The chemical problem at this site was how to cover a largely oily surface bordered by charged side chains, while also satisfying the backbone hydrogen-bonding groups along the edge of a strand. The target was a ThiF domain containing protein from Protostomia, and the binder an 84-residue miniprotein. Every structure and binding change here was a computer model's prediction, and none was observed experimentally.

The target sequence was: MSSPAPKSPEQSEKSKKYDRQLRLWGDHGQKVLENAKVCLINATALGTEILKSIVLPGIGSFTIVDGEKVTDEDIGTNFFIESDSIGMSRAQVTTQNLLELNPDVRGDYIDESVDHVMAHSQDFFDTFSVNFNATV

The starting binder was: NISANPNASPEVRKSTAELFLYVILQIFFENEEREEFDELREEYEELREEFERLVESGGDSAEEFRELAQKTFSLYVRVAMIKL

The two are predicted to dock like this:
Amino acid sequence: MSSPAPKSPEQSEKSKKYDRQLRLWGDHGQKVLENAKVCLINATALGTEILKSIVLPGIGSFTIVDGEKVTDEDIGTNFFIESDSIGMSRAQVTTQNLLELNPDVRGDYIDESVDHVMAHSQDFFDTFSVNFNATV
Amino acid sequence: NISANPNASPEVRKSTAELFLYVILQIFFENEEREEFDELREEYEELREEFERLVESGGDSAEEFRELAQKTFSLYVRVAMIKL
Repeated sequence: MSSPAPKSPEQSEKSKKYDRQLRLWGDHGQKVLENAKVCLINATALGTEILKSIVLPGIGSFTIVDGEKVTDEDIGTNFFIESDSIGMSRAQVTTQNLLELNPDVRGDYIDESVDHVMAHSQDFFDTFSVNFNATV
Repeated sequence: NISANPNASPEVRKSTAELFLYVILQIFFENEEREEFDELREEYEELREEFERLVESGGDSAEEFRELAQKTFSLYVRVAMIKL
């Protein structure tokens, strides 16, 4: 059992980084957030903004399932997608950009349609606290 | 579409509801001056009270927590849409 004091440098930095929210909900609330696993299906503008709101305070992990490629429509509507991303995997681009917001969060993506994932992995979506299908 | 995981354990269902109650609260705290959230703040208080009631009941309230996780996430999405 490790001593509770002094804290490691990493944990001291997390206390400063999350100071406002720790005052709001305490260590228990932060633990609830850090243990959560969320799946975003389709990285639309709405979906990525919803995910951003839990990535910034330090959700445990997320996975983006999205088989689409970035289009001109995405650039005009999604703050996380820049014009040099046209033709790239939308799941990959949005995952990378969200991870830049908070390096404490774990994230990955699956560059496949939700129908493909469901057909090939019956249990995949059972591993998440929430599955959010963000159709525009 | 919003889906709380129907196969999640009762503990995961409870923590999922709790997660979104915390995230909604943070958004309200950061935007306390914005009156467009006032009706959503009332809905939040109802869900928070339901969560506390279910926790106090102490029983295996797995279906109730699943429904609450769904409701809290739905409210979260609506709050996030107004924040945009």

In the starting model, the binder's opening strand paired with the target's strand at Asn131 and Asn133. Its first helix lay across the target's Leu24, Trp25, Val32 and Leu33, and its third helix met the target's Ile50 and Phe132. Each mutant was made from, and compared with, the best design so far, which I will call the reference.

Modeling suggested that, with methionine in place of Val77, the binder lost affinity for the target. Valine, on the third helix, had packed against the target's Ile50 and Phe132. The longer chain may not have fitted, but the mutant could not be placed reliably enough to tell.

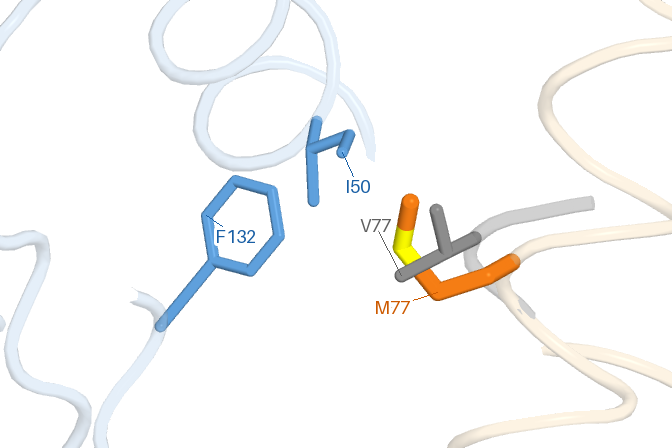
Methionine in place of Val77 beside Ile50 and Phe132, with the old side chain gray, the new one orange and target residues blue. Here and below, any dashes link polar atoms that lie close in one sampled model; some don't hold up in repeat predictions, and the text doesn't count them.

Consider methionine in place of Tyr22. Relative to the reference, predicted affinity was neither raised nor lowered. Methionine covered the target's Trp25, Gly29 and Val32 much as the ring had, so a sizable nonpolar group apparently sufficed at this first-helix position. Tyrosine stayed.

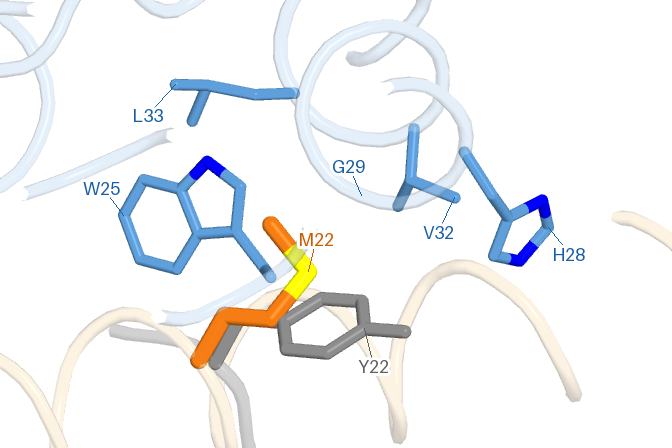
Methionine in place of Tyr22, near the target's Trp25, Gly29 and Val32.

The modeled interaction with leucine in place of Tyr76 gained strength over the reference. On the third helix, tyrosine had hydrogen-bonded to the backbone of the target's Ile50 and packed against Ile50, Ser53 and Ile54. Leucine kept only the Ile50 packing, but the binder's Val23 now reached Ser53, and its Ile2 and Thr16 reached Val130. Perhaps a smaller nonpolar group let the surfaces settle together. This mutant became the reference.

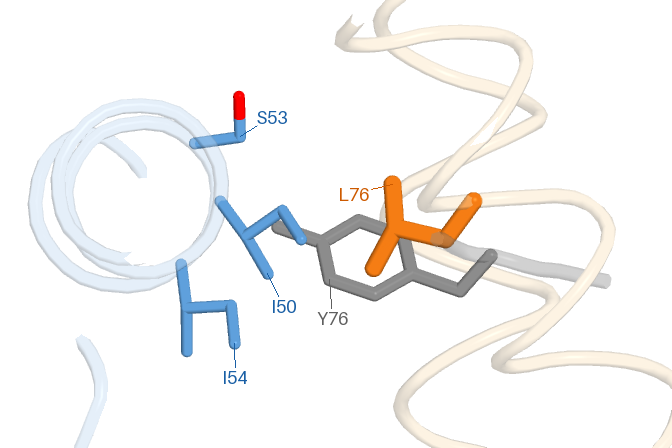
Leucine in place of Tyr76, near the target's Ile50, Ser53 and Ile54.

Introduced into the reference, aspartate in place of Leu84 produced a large predicted loss in binding. The terminal leucine had rested on the target's Leu46 and Glu49. Aspartate gave up Leu46 and brought a negative charge close to Glu49, probably adding repulsion to the loss of hydrophobic cover.

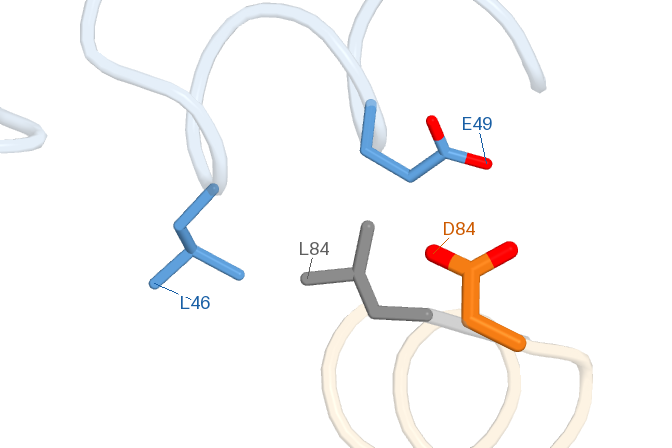
Aspartate in place of Leu84, near the target's Leu46 and Glu49.

With glutamate in place of Gln26 and proline in place of Glu30, modeling suggested that the binder lost affinity. Glutamine had packed on the target's Trp25, whereas glutamate only grazed Gln21 and Leu24. Position 30 hardly reached the target's Arg20 either way, but proline tends to disrupt helices. Either replacement could have been responsible.

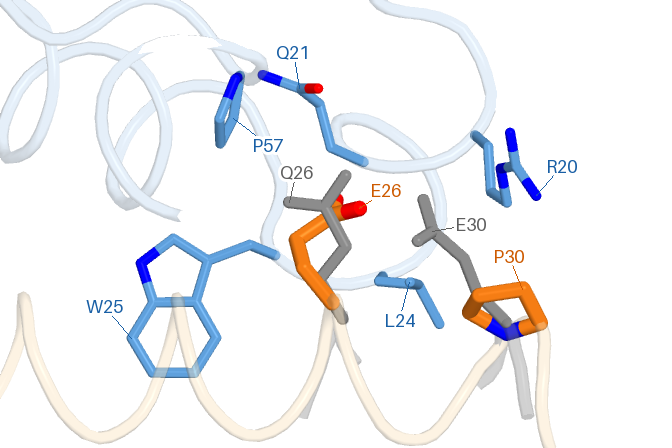
Glutamate in place of Gln26 and proline in place of Glu30, near the target's Arg20, Gln21, Leu24 and Trp25.

Now take lysine in place of Leu76. Predicted affinity fell far below that of the reference. Leucine had lain against the target's Ile50, and the mutant yielded no trustworthy arrangement. The cost of burying a charge in nonpolar surroundings was a plausible cause.

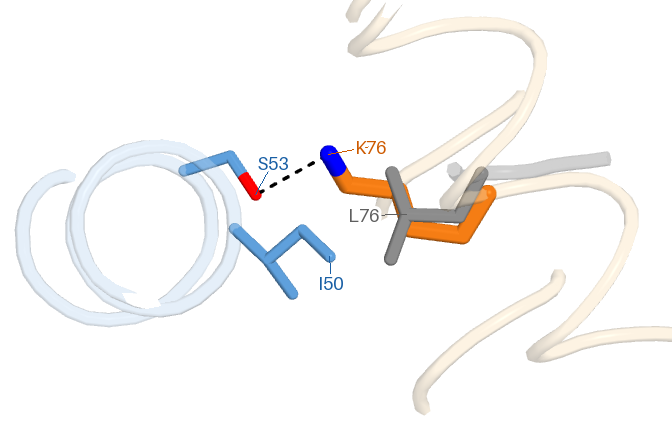
Lysine in place of Leu76, near the target's Ile50 and Ser53.

The interaction made with leucine in place of Gln26 was computed to gain strength. Leucine kept glutamine's contact with the target's Trp25 and added Pro57, while the binder's Ala80 came against Ile50. An indole and a proline ring probably suited a hydrocarbon better than a polar amide. This mutant became the reference.

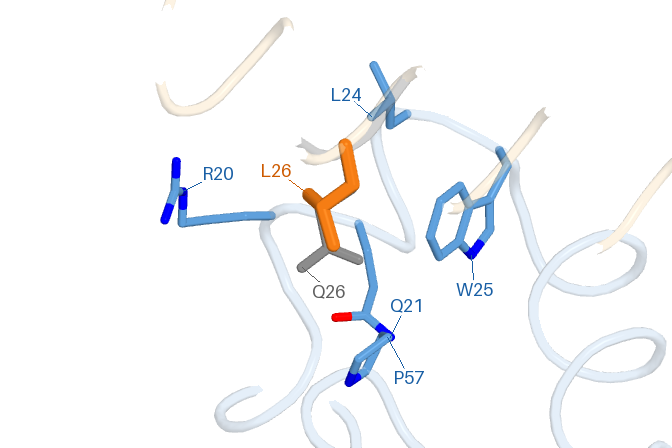
Leucine in place of Gln26, near the target's Trp25 and Pro57.

Introduced together, tyrosine in place of Leu19 and serine in place of Met81 produced a large loss in modeled binding. Tyrosine extended leucine's contact with the target's Leu33 to Ala36, Ile54 and Ile59, but other first-helix contacts disappeared. Serine, on the third helix, nearly lost the target's Leu46, which methionine had covered. Crowding, lost packing or both may have mattered.

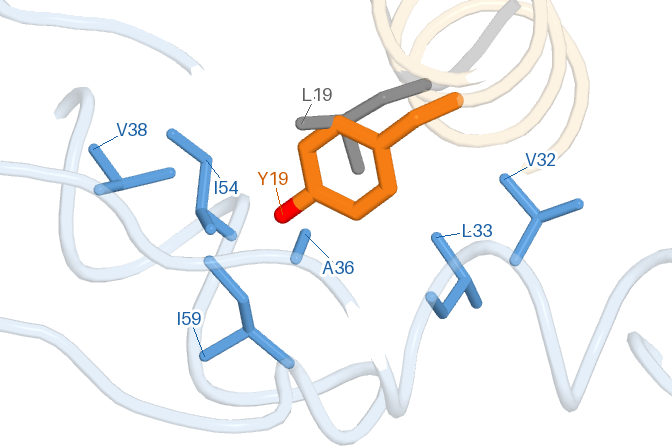
Tyrosine in place of Leu19, near the target's Leu33, Ala36, Ile54 and Ile59.

Modeling suggested that, with serine in place of Asn5 and glutamate in place of Met81, the binder gained affinity. Asparagine had hydrogen-bonded to the backbone of the target's Asp126. Serine instead paired backbone to backbone with Asn131 and hydrogen-bonded to Asn133, while glutamate still packed on Leu46.

The binder's strand had slid by two residues, changing its register, so that its Asn1 paired with the target's Thr135 and its Ile2 reached Leu46 and Ile50. That shift may explain the gain, though neither replacement was tested alone. Both passed into the new reference.

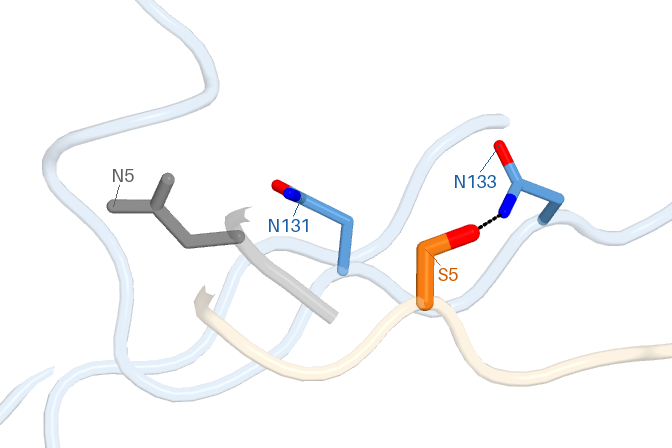
Serine in place of Asn5, near the target's Asn131 and Asn133, with the old binder laid onto the new pose.

Consider next serine in place of Asn1 and alanine in place of Phe29. Predicted affinity remained about level. Serine preserved the backbone pairing with the target's Thr135 and added a hydrogen bond to it. Alanine, on the first helix, kept Leu24 and traded packing on Arg20 for a backbone hydrogen bond. The effects may have been small or offsetting, and neither replacement was kept.

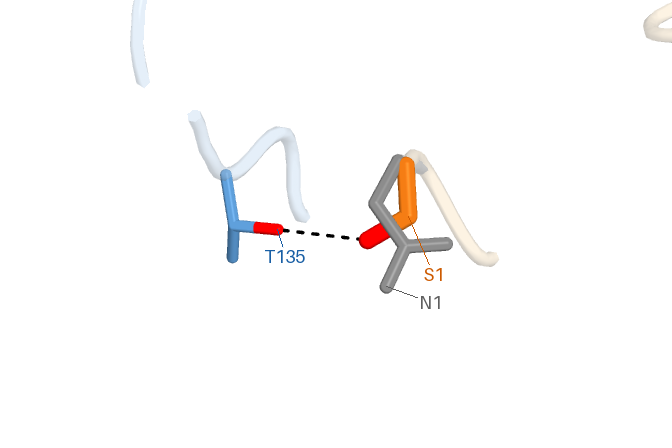
Serine in place of Asn1, beside the target's Thr135.

The modeled interaction with methionine in place of Glu30 kept the strength of the reference. Methionine packed against the target's Arg20, which glutamate had only brushed. Such a peripheral contact seemed worth little, and glutamate stayed.

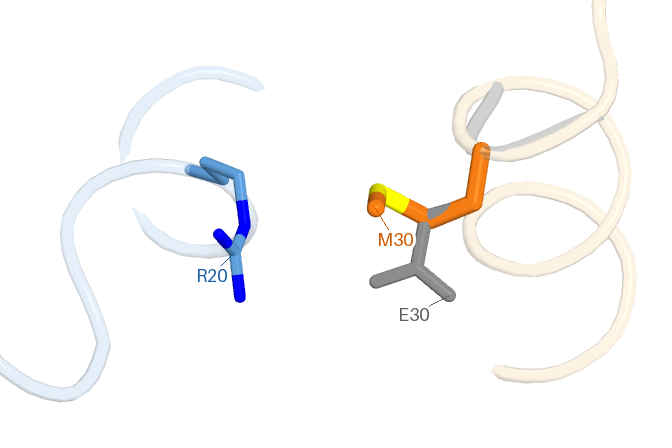
Methionine in place of Glu30, beside the target's Arg20.

Introduced into the reference, tyrosine in place of Ile2 and methionine in place of Val23 produced a steep predicted loss. Isoleucine had nestled among the target's Leu46, Ile50, Phe132 and Ala134. Tyrosine lay on Val130 instead, and the strand returned to its earlier register. Methionine kept Ile54 but lost Ser53. The ring may have been too bulky for the pocket, although the two effects could not be separated.

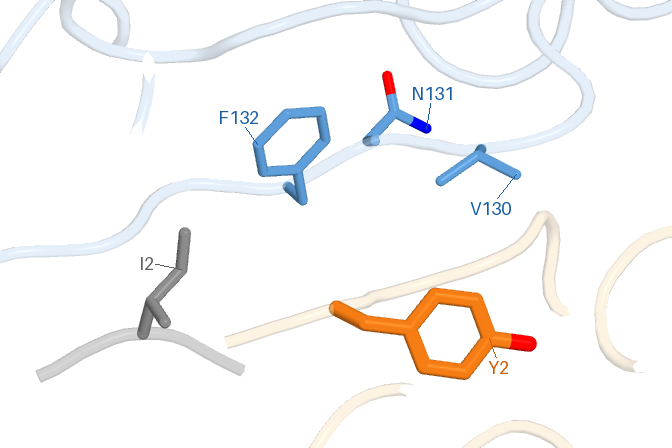
Tyrosine in place of Ile2, near the target's Val130, Asn131 and Phe132, with the old binder laid onto the new pose.

With proline in place of Asn1, modeling suggested that the binder retained its affinity. Backbone pairing with the target's Thr135 gave way to packing on Val136. The tip of the strand appeared tolerant, and the reference stood.

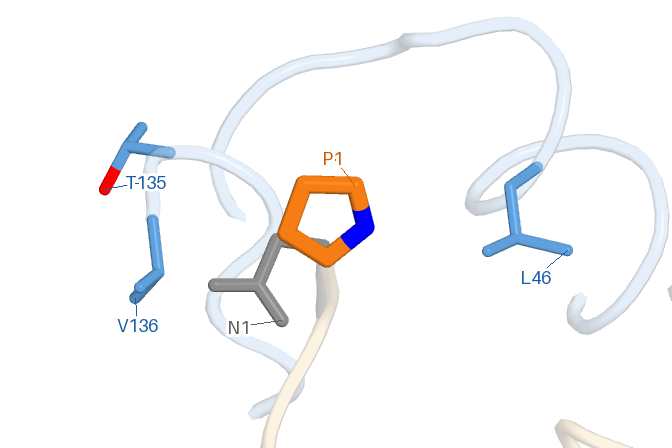
Proline in place of Asn1, near the target's Thr135 and Val136.

Take leucine in place of Glu18. Computed affinity was essentially unchanged. On the first helix, glutamate had hydrogen-bonded to the target's His28 and packed on Val32, whereas leucine merely skimmed Val32. That hydrogen bond may have offered little over one to water. Glutamate stayed.

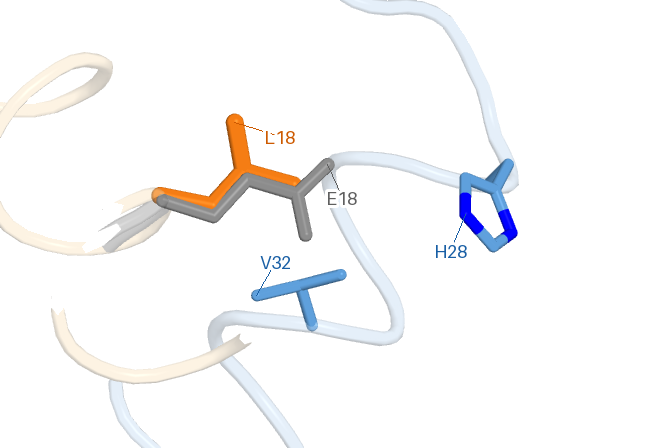
Leucine in place of Glu18, near the target's His28 and Val32.

The interaction with glycine in place of Ala4 was predicted to lose strength. Alanine had scarcely met the target's strand, and glycine made no lasting contact. Yet the old register returned, and the binder's Ile2 left Leu46 and Ile50. Glycine's flexibility may have destabilized the pairing.

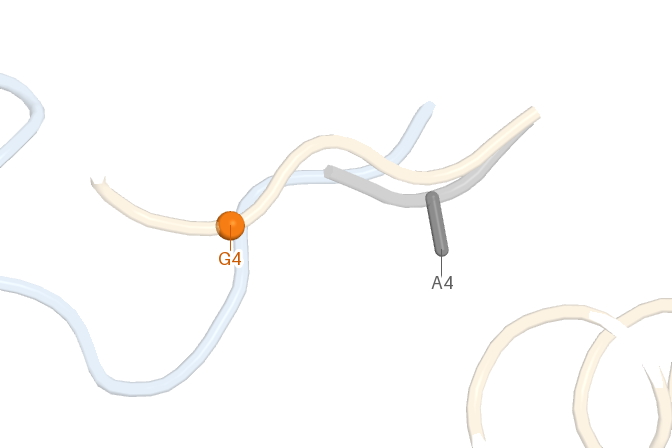
Glycine in place of Ala4, with the old binder laid onto the new pose and no target residue near enough to draw.

Introduced into the third helix, valine in place of Phe73 produced a loss in predicted binding. Phenylalanine had bridged the target's Ile50 and Phe132. Valine touched Val130 and Phe132 but missed Ile50, and the binder's first helix lost packing on Val32. The smaller side chain probably left this space underfilled.

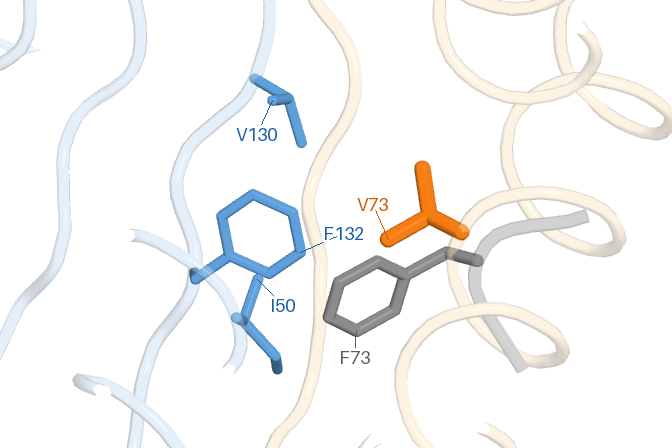
Valine in place of Phe73, near the target's Ile50, Val130 and Phe132.

Modeling suggested that, with alanine in place of Lys83, the binder lost a great deal of affinity. Lysine, at the end of the third helix, had formed a salt bridge with the target's Glu49, while alanine held no persistent contact. The distant strand also slipped back, so the charge pair may have helped anchor the whole arrangement.

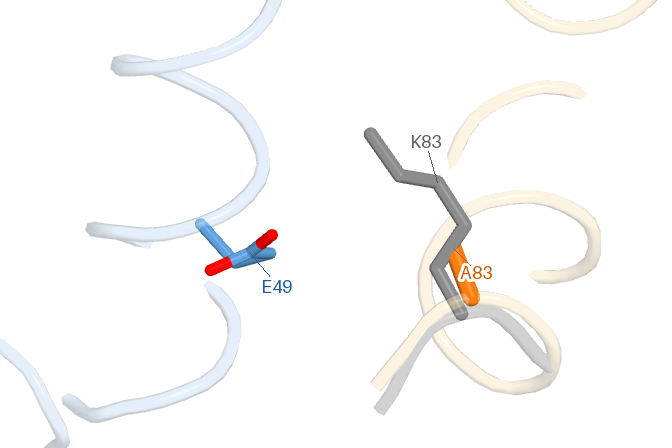
Alanine in place of Lys83, near the target's Glu49.

The best design overall therefore carried serine in place of Asn5, leucine in place of both Gln26 and Tyr76, and glutamate in place of Met81. It was predicted to bind far better than the starting design, with a confidently modeled interface.

Its sequence was: NISASPNASPEVRKSTAELFLYVILLIFFENEEREEFDELREEYEELREEFERLVESGGDSAEEFRELAQKTFSLLVRVAEIKL

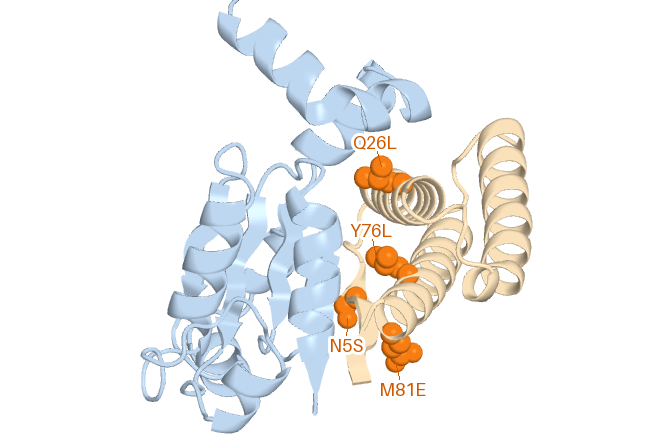
The final complex, with the target pale blue, the binder pale orange and side chains differing from the start as orange spheres.

So what did this target want? The predictions favored nonpolar side chains of the right size. Binder position 26 did best with leucine against the target's Trp25 and Pro57. Around the target's Ile50, the models preferred a large ring at 73, compact valine at 77, and leucine over tyrosine or lysine at 76. Near the target's Glu49, they favored a positive charge at 83 and leucine at 84.

They also favored a strand paired along the target's Asn131 to Thr135, seating the binder's Ile2 against Leu46, Ile50 and Phe132. Positions 1, 18 and 22 tolerated the replacements tried, as did 30 with methionine. The predictions argued against an acid beside Glu49, a charge against Ile50 and glycine within the strand and, less certainly because they came in paired replacements, against tyrosine at 2 or 19 and proline at 30.